User: The target is a GHMP kinase C-terminal domain-containing protein from unclassified Candidatus Rokubacteria.

Target sequence: MAVPPETDVKALKRRVAPRLLAIDGVTGLGTPGGVLVVYLENDSAVLRREVDAALRAEGVPETHVVVTGEFKAQ

Starting minibinder: SEEELERQAVRVILLMVKSHQNREKDPIPLAPHAEKFLFLVERLSPEGKRRVLSAVREMLEIYGRDDPEIRRILEDLIEIIRAA

Co-folded model of the target and the binder:
């Protein structure tokens, strides 16, 4: 039985949050529109690889994960 | 290390302030960042929490003087520190 997308994605966020929120450069997690979004401080190849590795370790496939971090003001 | 957690916490505070200041061009929801802030603060010693609280109060003086919404954001962060 399929669980509503936003319920599934909130449970997914809760499960992955300890690993992802421990990454320096990850500034938050969100579930807009039932999609897991990882907010990044900057768009760094190293940071993206760390996030990708963490998501893979949590068994998150290539689904509706959007990595965004285009915050340019310092 | 605790120093790293504190540096990250200060950067999240600044991110939330800057995100609010830029909300018309680049609206980013604040709730996810507040959750990261709580995550970091929960892992600090009482002394580390006091140092981060001091940083929030300093930013409250700098950014919250003339902006009631930023003042509310920073006051909410103070509450997060107290609850952690």
């Amino acid at each position: 039985m399929a669980v509503p997308p936003e319920t599934d994605v909130k449970a997914l966020k809760r499960r992955v949050a300890p690993r992802l929120l421990a990454i320096d450069g990850v500034t938050g997690l969100g579930t807009p529109g039932g999609v897991l979004v990882v907010y990044l401080e900057n768009d760094s190849a190293v940071l993206r690889r760390e996030v990708d590795a963490a998501l893979r370790a949590e068994g998150v496939p290539e689904t509706h994960v959007v990595v965004t971090g285009e915050f340019k003001a310092q | 290390s605790e120093e790293e957690l504190e540096r990250q916490a200060v950067r999240v505070i600044l991110l939330m302030v800057k995100s609010h200041q830029n909300r018309e061009k680049d609206p980013i929801p604040l709730a996810p960042h507040a959750e990261k802030f709580l995550f970091l603060v929960e892992r600090l010693s009482p002394e580390g929490k006091r140092r981060v609280l001091s940083a929030v109060r300093e930013m409250l003086e700098i950014y919250g003087r003339d902006d009631p919404e930023i003042r509310r954001i920073l006051e909410d962060l103070i509450e997060i520190i107290r609850a952690a």

All structures and binding outcomes here are computed, with nothing measured.

Briefly, what does E35D/F39R in the binder do to binding?

Expert: It is predicted to impair it. In the starting binder's second helix, Glu35 forms a salt bridge with target Lys13 and touches target Leu21, while Phe39 rests against target Leu21 and Ala22. The candidate has no reliable bound pose. A shorter acid may miss the lysine, and arginine may suit the nonpolar patch poorly, but the two effects cannot be separated. The start remains the baseline.

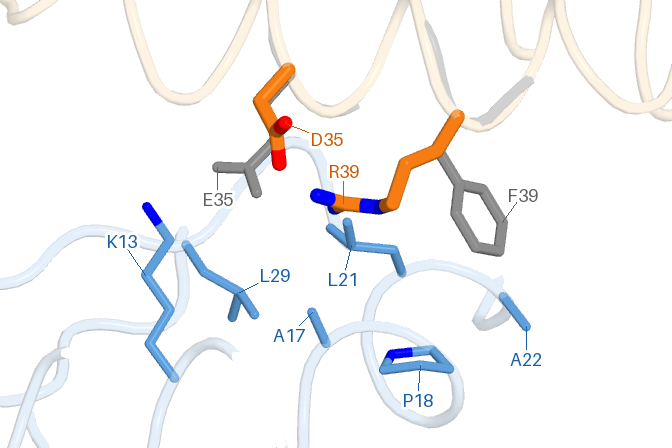
E35D/F39R is overlaid on the starting pose near target Lys13, Leu21 and Ala22, with old side chains gray, new ones orange and target residues blue. Throughout, dashed lines are the polar contacts of just the one model drawn; some don't hold up in repeat predictions, and the text doesn't count them.

User: After E4S, does the binder bind more or less avidly?

Expert: More avidly, the predictions suggest. Binder Glu4, in the first helix, has no steady target contact, and serine just grazes target Asp24. Removing a negative charge near that acid may ease repulsion. E4S joins the baseline.

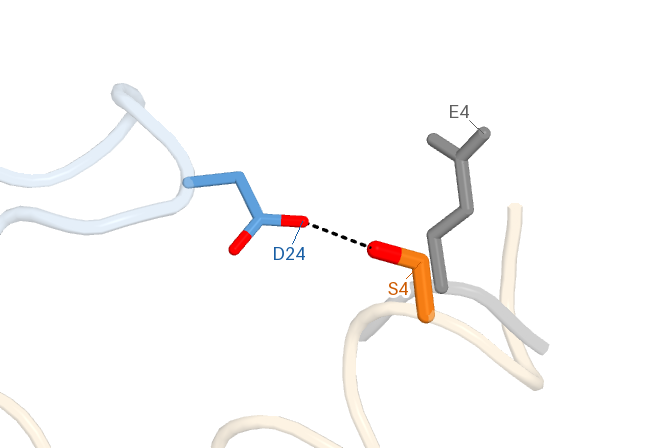
E4S is shown with target Asp24.

User: Classify the effect of D26R on affinity: enhancing, neutral or detrimental?

Expert: Enhancing, as modelled. Neither aspartate nor arginine at this binder loop position touches the target steadily in this comparison, so direct contacts do not explain the gain. Elsewhere, binder Asn22 now meets target Phe71, which may contribute. D26R is carried forward.

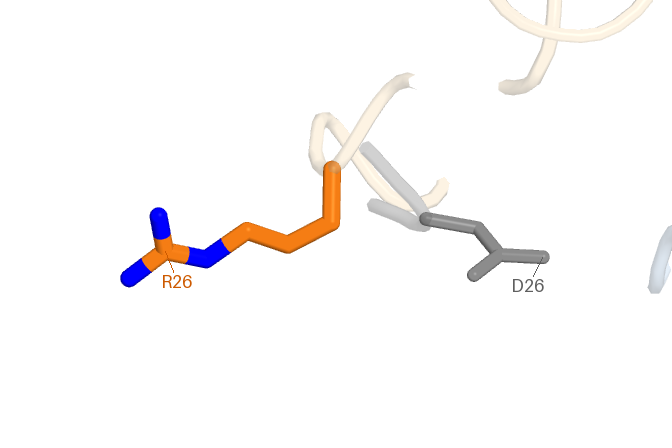
D26R is shown with no target residue close enough to draw.

User: After H33E, does the binder attach better than before?

Expert: No, it is predicted to attach far less well. Binder His33, in the second helix, hydrogen-bonds to target Thr27 and lies against both it and target Tyr39. With glutamate, the binder cannot be placed with confidence. The site probably favors a compact ring that combines packing with hydrogen bonding. His33 stays.

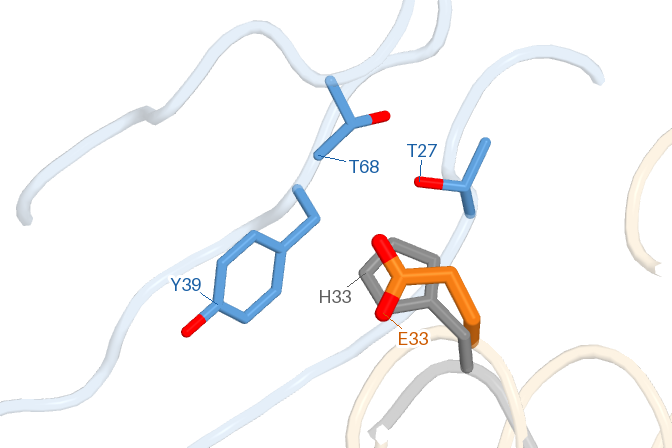
H33E is overlaid on the baseline pose near target Thr27, Tyr39 and Thr68.

User: Is the E3R/S19I candidate a stronger or weaker binder than the baseline?

Expert: A stronger one, by prediction. Both positions lie in the binder's first helix. Position 3 has no steady contact before or after, and position 19 only brushes target Phe71 as either serine or isoleucine. Binder Ile28 recovers a contact with target Tyr39 that it had at the start. The benefit may be indirect, and neither mutation can be credited alone. Both enter the baseline.

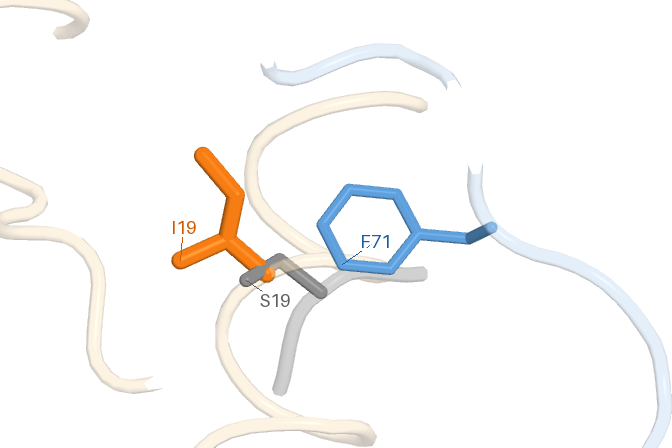
S19I is shown with target Phe71.

User: How does H33Y/F39V rate as a change to binding?

Expert: Very harmful, according to the predictions. It replaces binder His33, which engages target Thr27 and Tyr39, and binder Phe39, which covers target Leu21 and Ala22. No dependable pose emerges. Tyrosine may be too bulky for the first site, or valine too short for the second. Neither is kept.

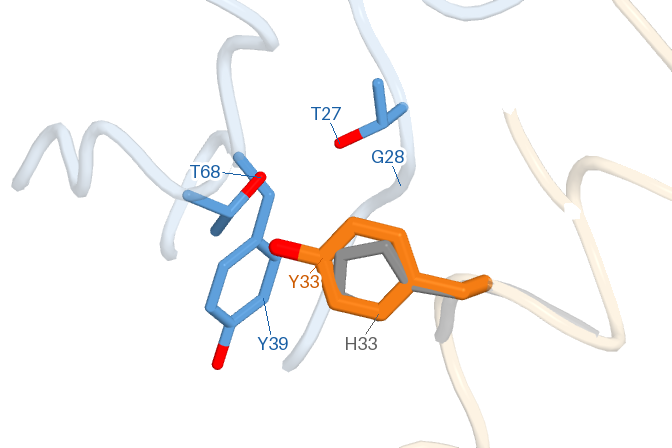
H33Y is overlaid on the baseline pose near target Thr27, Gly28 and Tyr39.

User: Briefly, what does P32K do to binding?

Expert: It is predicted to impair it severely. Binder Pro32, in the second helix, fits against the target strand at Gly28, Leu29 and Gly30, and against target Tyr39. The lysine candidate finds no convincing placement. Glycines let a partner come close to the backbone, which plausibly suits a small nonpolar ring better than a long charged chain. Pro32 stays.

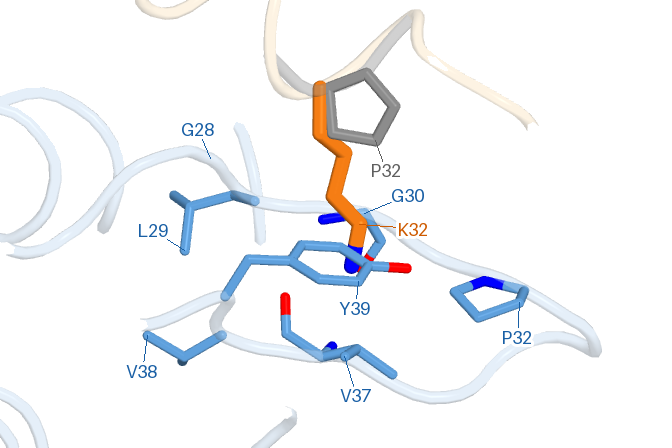
P32K is overlaid on the baseline pose near target Gly28, Leu29, Gly30 and Tyr39.

User: With N22M, is binding more or less avid?

Expert: Less avid, as computed. Binder Asn22, in the first helix, leans on target Phe71, and methionine does too. Two other contacts present in the current baseline disappear: binder Leu15 against target Phe71, and a hydrogen bond from binder Arg26 to the backbone of target Val67. The longer side chain may keep its own contact at its neighbors' expense. The baseline is unchanged.

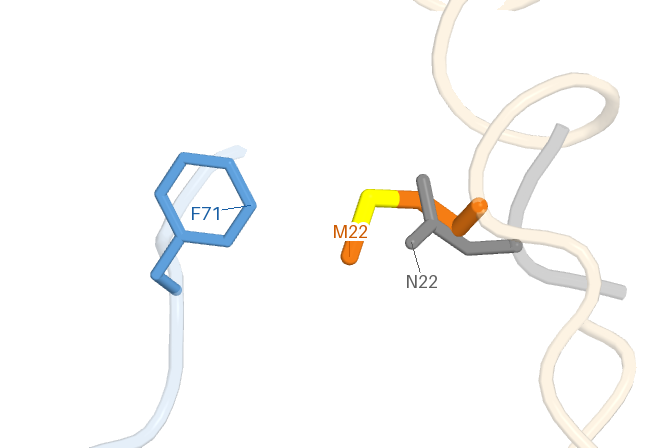
N22M is shown with target Phe71.

User: Is R26E enhancing, neutral or detrimental for affinity?

Expert: Neutral, in the predictions. The binder's loop gives up its hydrogen bond to the backbone of target Val67, as glutamate only skims target Val67 and Phe71. Binder Leu15 also leaves target Phe71. Since the same two contacts vanish with N22M, their loss alone probably does not explain that setback. The baseline keeps Arg26.

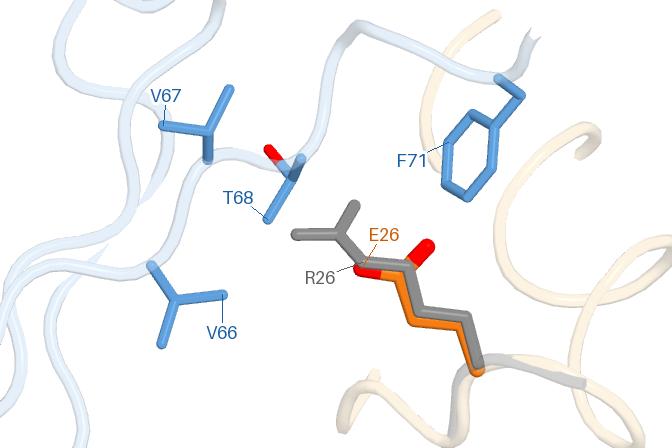
R26E is shown with target Val67, Thr68 and Phe71.

User: Does R26M/K36Q make the binder attach better?

Expert: No, it is expected to attach far less well. Binder Arg26 bonds to the backbone of target Val67, while Lys36, in the binder's second helix, hydrogen-bonds to the backbone of target Leu21, Ile23 and Val26. The candidate has no trustworthy pose. Because position 26 tolerates glutamate, K36Q is the likelier cause, though this pair does not isolate it. Both are dropped.

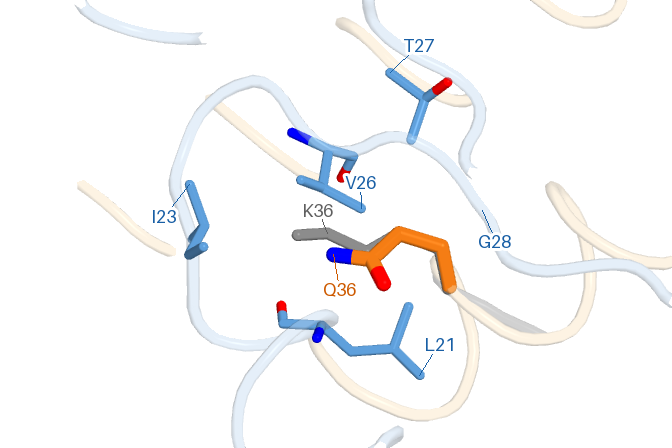
K36Q is overlaid on the baseline pose near target Leu21, Ile23 and Val26.

User: Which describes Q8R/P29E: a stronger binder than the baseline, or a weaker one?

Expert: A weaker one, as modelled. Binder Gln8, in the first helix, sits against target Asp24. Arginine keeps that contact and adds a salt bridge there, plus a hydrogen bond to the backbone of target Ala22. In the binder's loop, Pro29 touches target Tyr39, whereas glutamate finds no steady partner.

The pose also shifts. Binder His33 gains a bond to the backbone of target Thr27, but binder Arg26 loses target Val67, and binder Ile28 loses target Tyr39 and Thr68. The lost loop contacts may outweigh the new polar ones, though each mutation's share is unknown. Neither is kept.

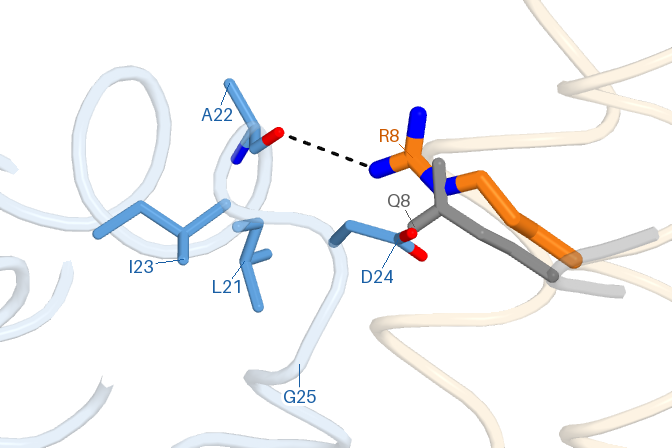
Q8R is shown with target Ala22 and Asp24.

User: Rate F39E for its effect on binding.

Expert: Very harmful, by prediction. Binder Phe39 covers target Leu21 and Ala22, and with glutamate there is no reliable bound arrangement. This single mutation shows that the position matters in its own right, probably because a charge is costly to bury against nonpolar side chains and cannot replace the ring's packing. Phe39 stays.

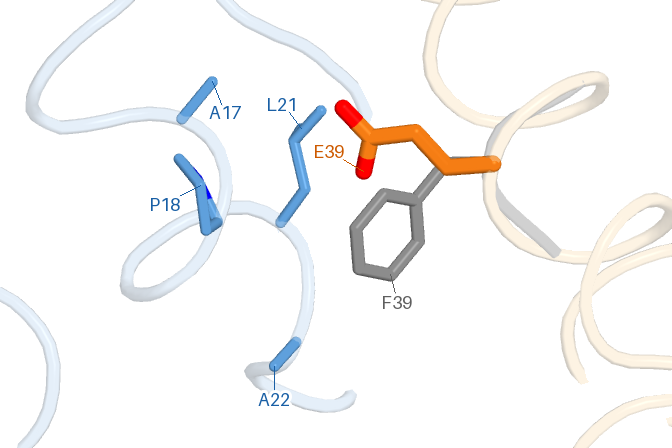
F39E is overlaid on the baseline pose near target Pro18, Leu21 and Ala22.

User: In brief, how does H33K/F39I affect binding?

Expert: It greatly impairs predicted binding. The binder loses the histidine ring at target Thr27 and Tyr39 and the phenyl ring at target Leu21 and Ala22, and its placement becomes uncertain. Lysine can donate hydrogen bonds and isoleucine is hydrophobic, so keeping those broad properties seems insufficient for at least one site. The baseline stands.

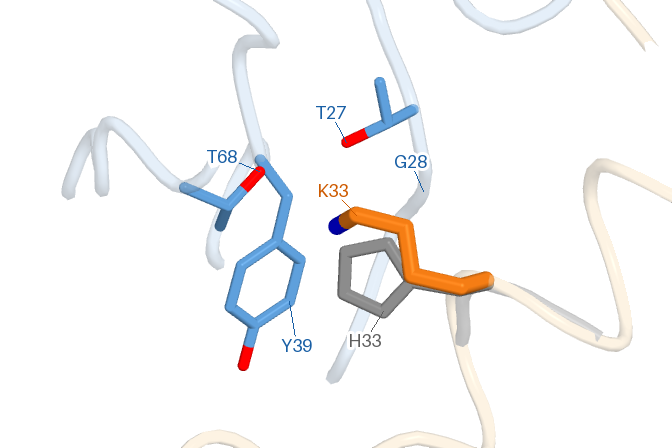
H33K is overlaid on the baseline pose near target Thr27, Gly28 and Tyr39.

User: After Q8E, does the binder hold the target more or less avidly?

Expert: Far less avidly, the predictions indicate. Binder Gln8 lies against target Asp24, and the glutamate candidate has no credible pose. The two side chains are nearly the same size, which points to charge repulsion from target Asp24, and perhaps from nearby target Glu41. Gln8 stays.

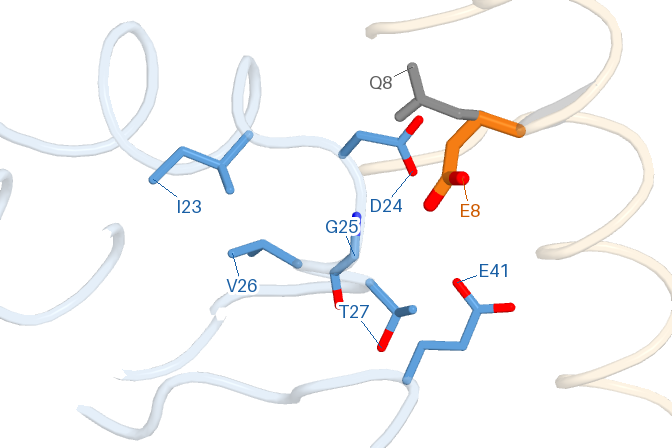
Q8E is overlaid on the baseline pose near target Asp24 and Glu41.

User: Classify K36Q alone: enhancing, neutral or detrimental?

Expert: Strongly detrimental to computed affinity. Binder Lys36 bonds to the backbone of target Leu21, Ile23 and Val26 and runs along target Leu21, Val26 and Thr27. Glutamine leaves no dependable pose. Its shorter, neutral side chain probably cannot replace an ammonium group held among backbone carbonyls. This mutation alone could account for the R26M/K36Q result, and it is not kept.

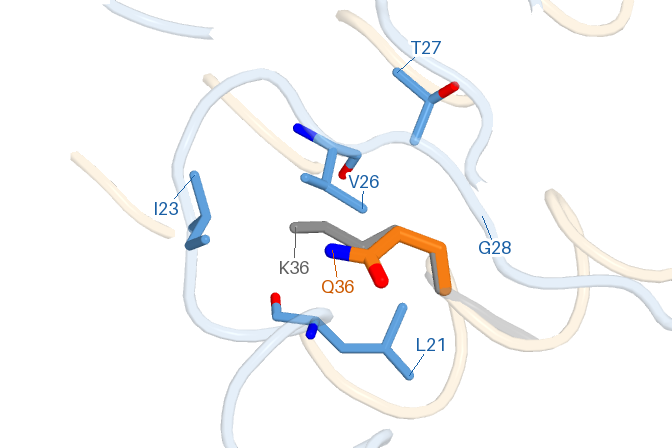
K36Q is overlaid on the baseline pose near target Leu21, Ile23, Val26 and Thr27.

User: With K36R/F39I, does the binder attach better than before?

Expert: No, it is predicted to attach much less well. The mutations replace binder Lys36, with its backbone bonds, and binder Phe39, which covers target Leu21 and Ala22, and no convincing complex results. Arginine keeps the charge, but its broad, flat tip may fit the carbonyls poorly. Isoleucine may also pack less well than the ring, so neither can be singled out. The baseline stands.

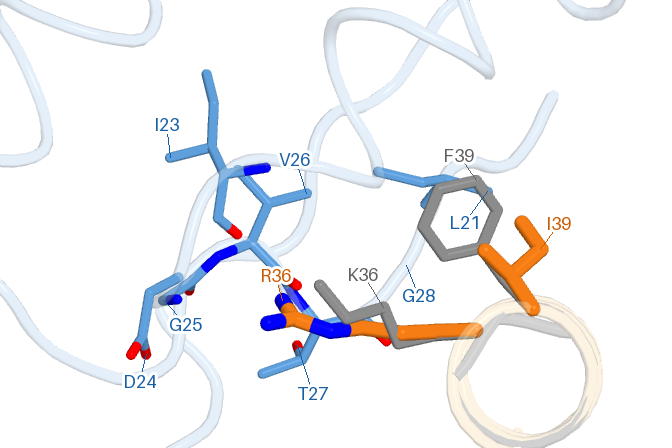
K36R/F39I is overlaid on the baseline pose near target Leu21, Ile23 and Val26.

User: Is R26Q/I28L a stronger or weaker binder than the baseline?

Expert: Neither; it is predicted to bind about equally. In the binder's loop, position 26 trades its bond to the backbone of target Val67 for contact with target Phe71. Binder Ile28 rests on target Tyr39 and Thr68, whereas leucine only grazes target Phe71. The loop seems to tolerate some rearrangement, or the two changes may offset each other. Neither is carried forward.

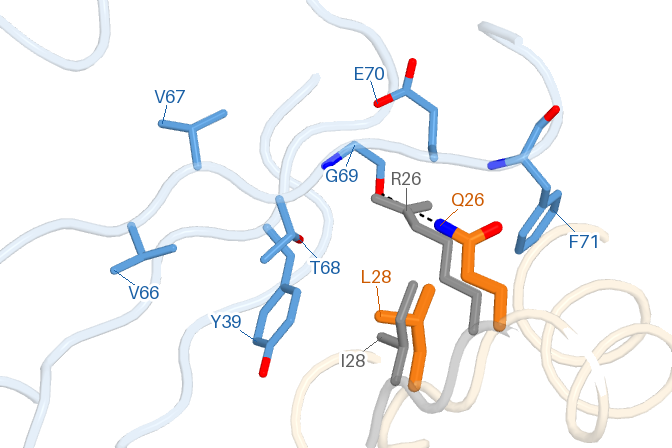
R26Q/I28L is shown with target Tyr39, Val67, Thr68 and Phe71.

User: Which candidate is best overall?

Expert: The one carrying E3R/E4S/S19I/D26R, which has a confidently modelled interface and is predicted to bind far better than the start.

Final sequence: SERSLERQAVRVILLMVKIHQNREKRPIPLAPHAEKFLFLVERLSPEGKRRVLSAVREMLEIYGRDDPEIRRILEDLIEIIRAA

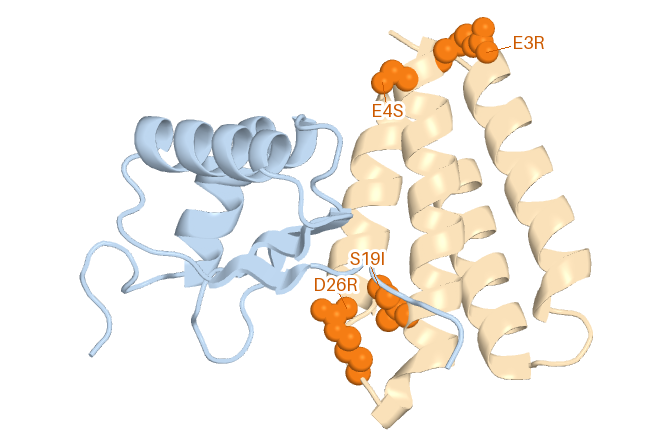
The whole final complex shows the target in pale blue and the binder in pale orange, with side chains that differ from the start as orange spheres.

User: What does this target want from a binder?

Expert: The predictions favor an interface anchored on the binder's second helix: compact Pro32 against the target's Gly28 to Gly30 strand, the His33 ring at target Thr27 and Tyr39, Lys36 donating hydrogen bonds to the backbone of target Leu21, Ile23 and Val26, and aromatic Phe39 over target Leu21 and Ala22. A single mutation at each carries a large predicted cost.

Around that core, the best candidate keeps salt bridges from binder Glu35 to target Lys13 and from binder Arg11 to target Asp24 and Glu41, though neither position is varied alone. Binder Leu15, Lys18 and Asn22 meet target Phe71, with asparagine favored over methionine at 22, while nonpolar binder Ile28 and Pro29 meet target Tyr39. Binder position 26 accepts several polar side chains, although arginine outranks aspartate.

The predictions argue against acids at binder positions 4 and 8, near target Asp24, against the charged replacements tried at binder positions 32, 33 and 39, and against giving up binder Lys36. They favor preserving the core and adjusting its edges.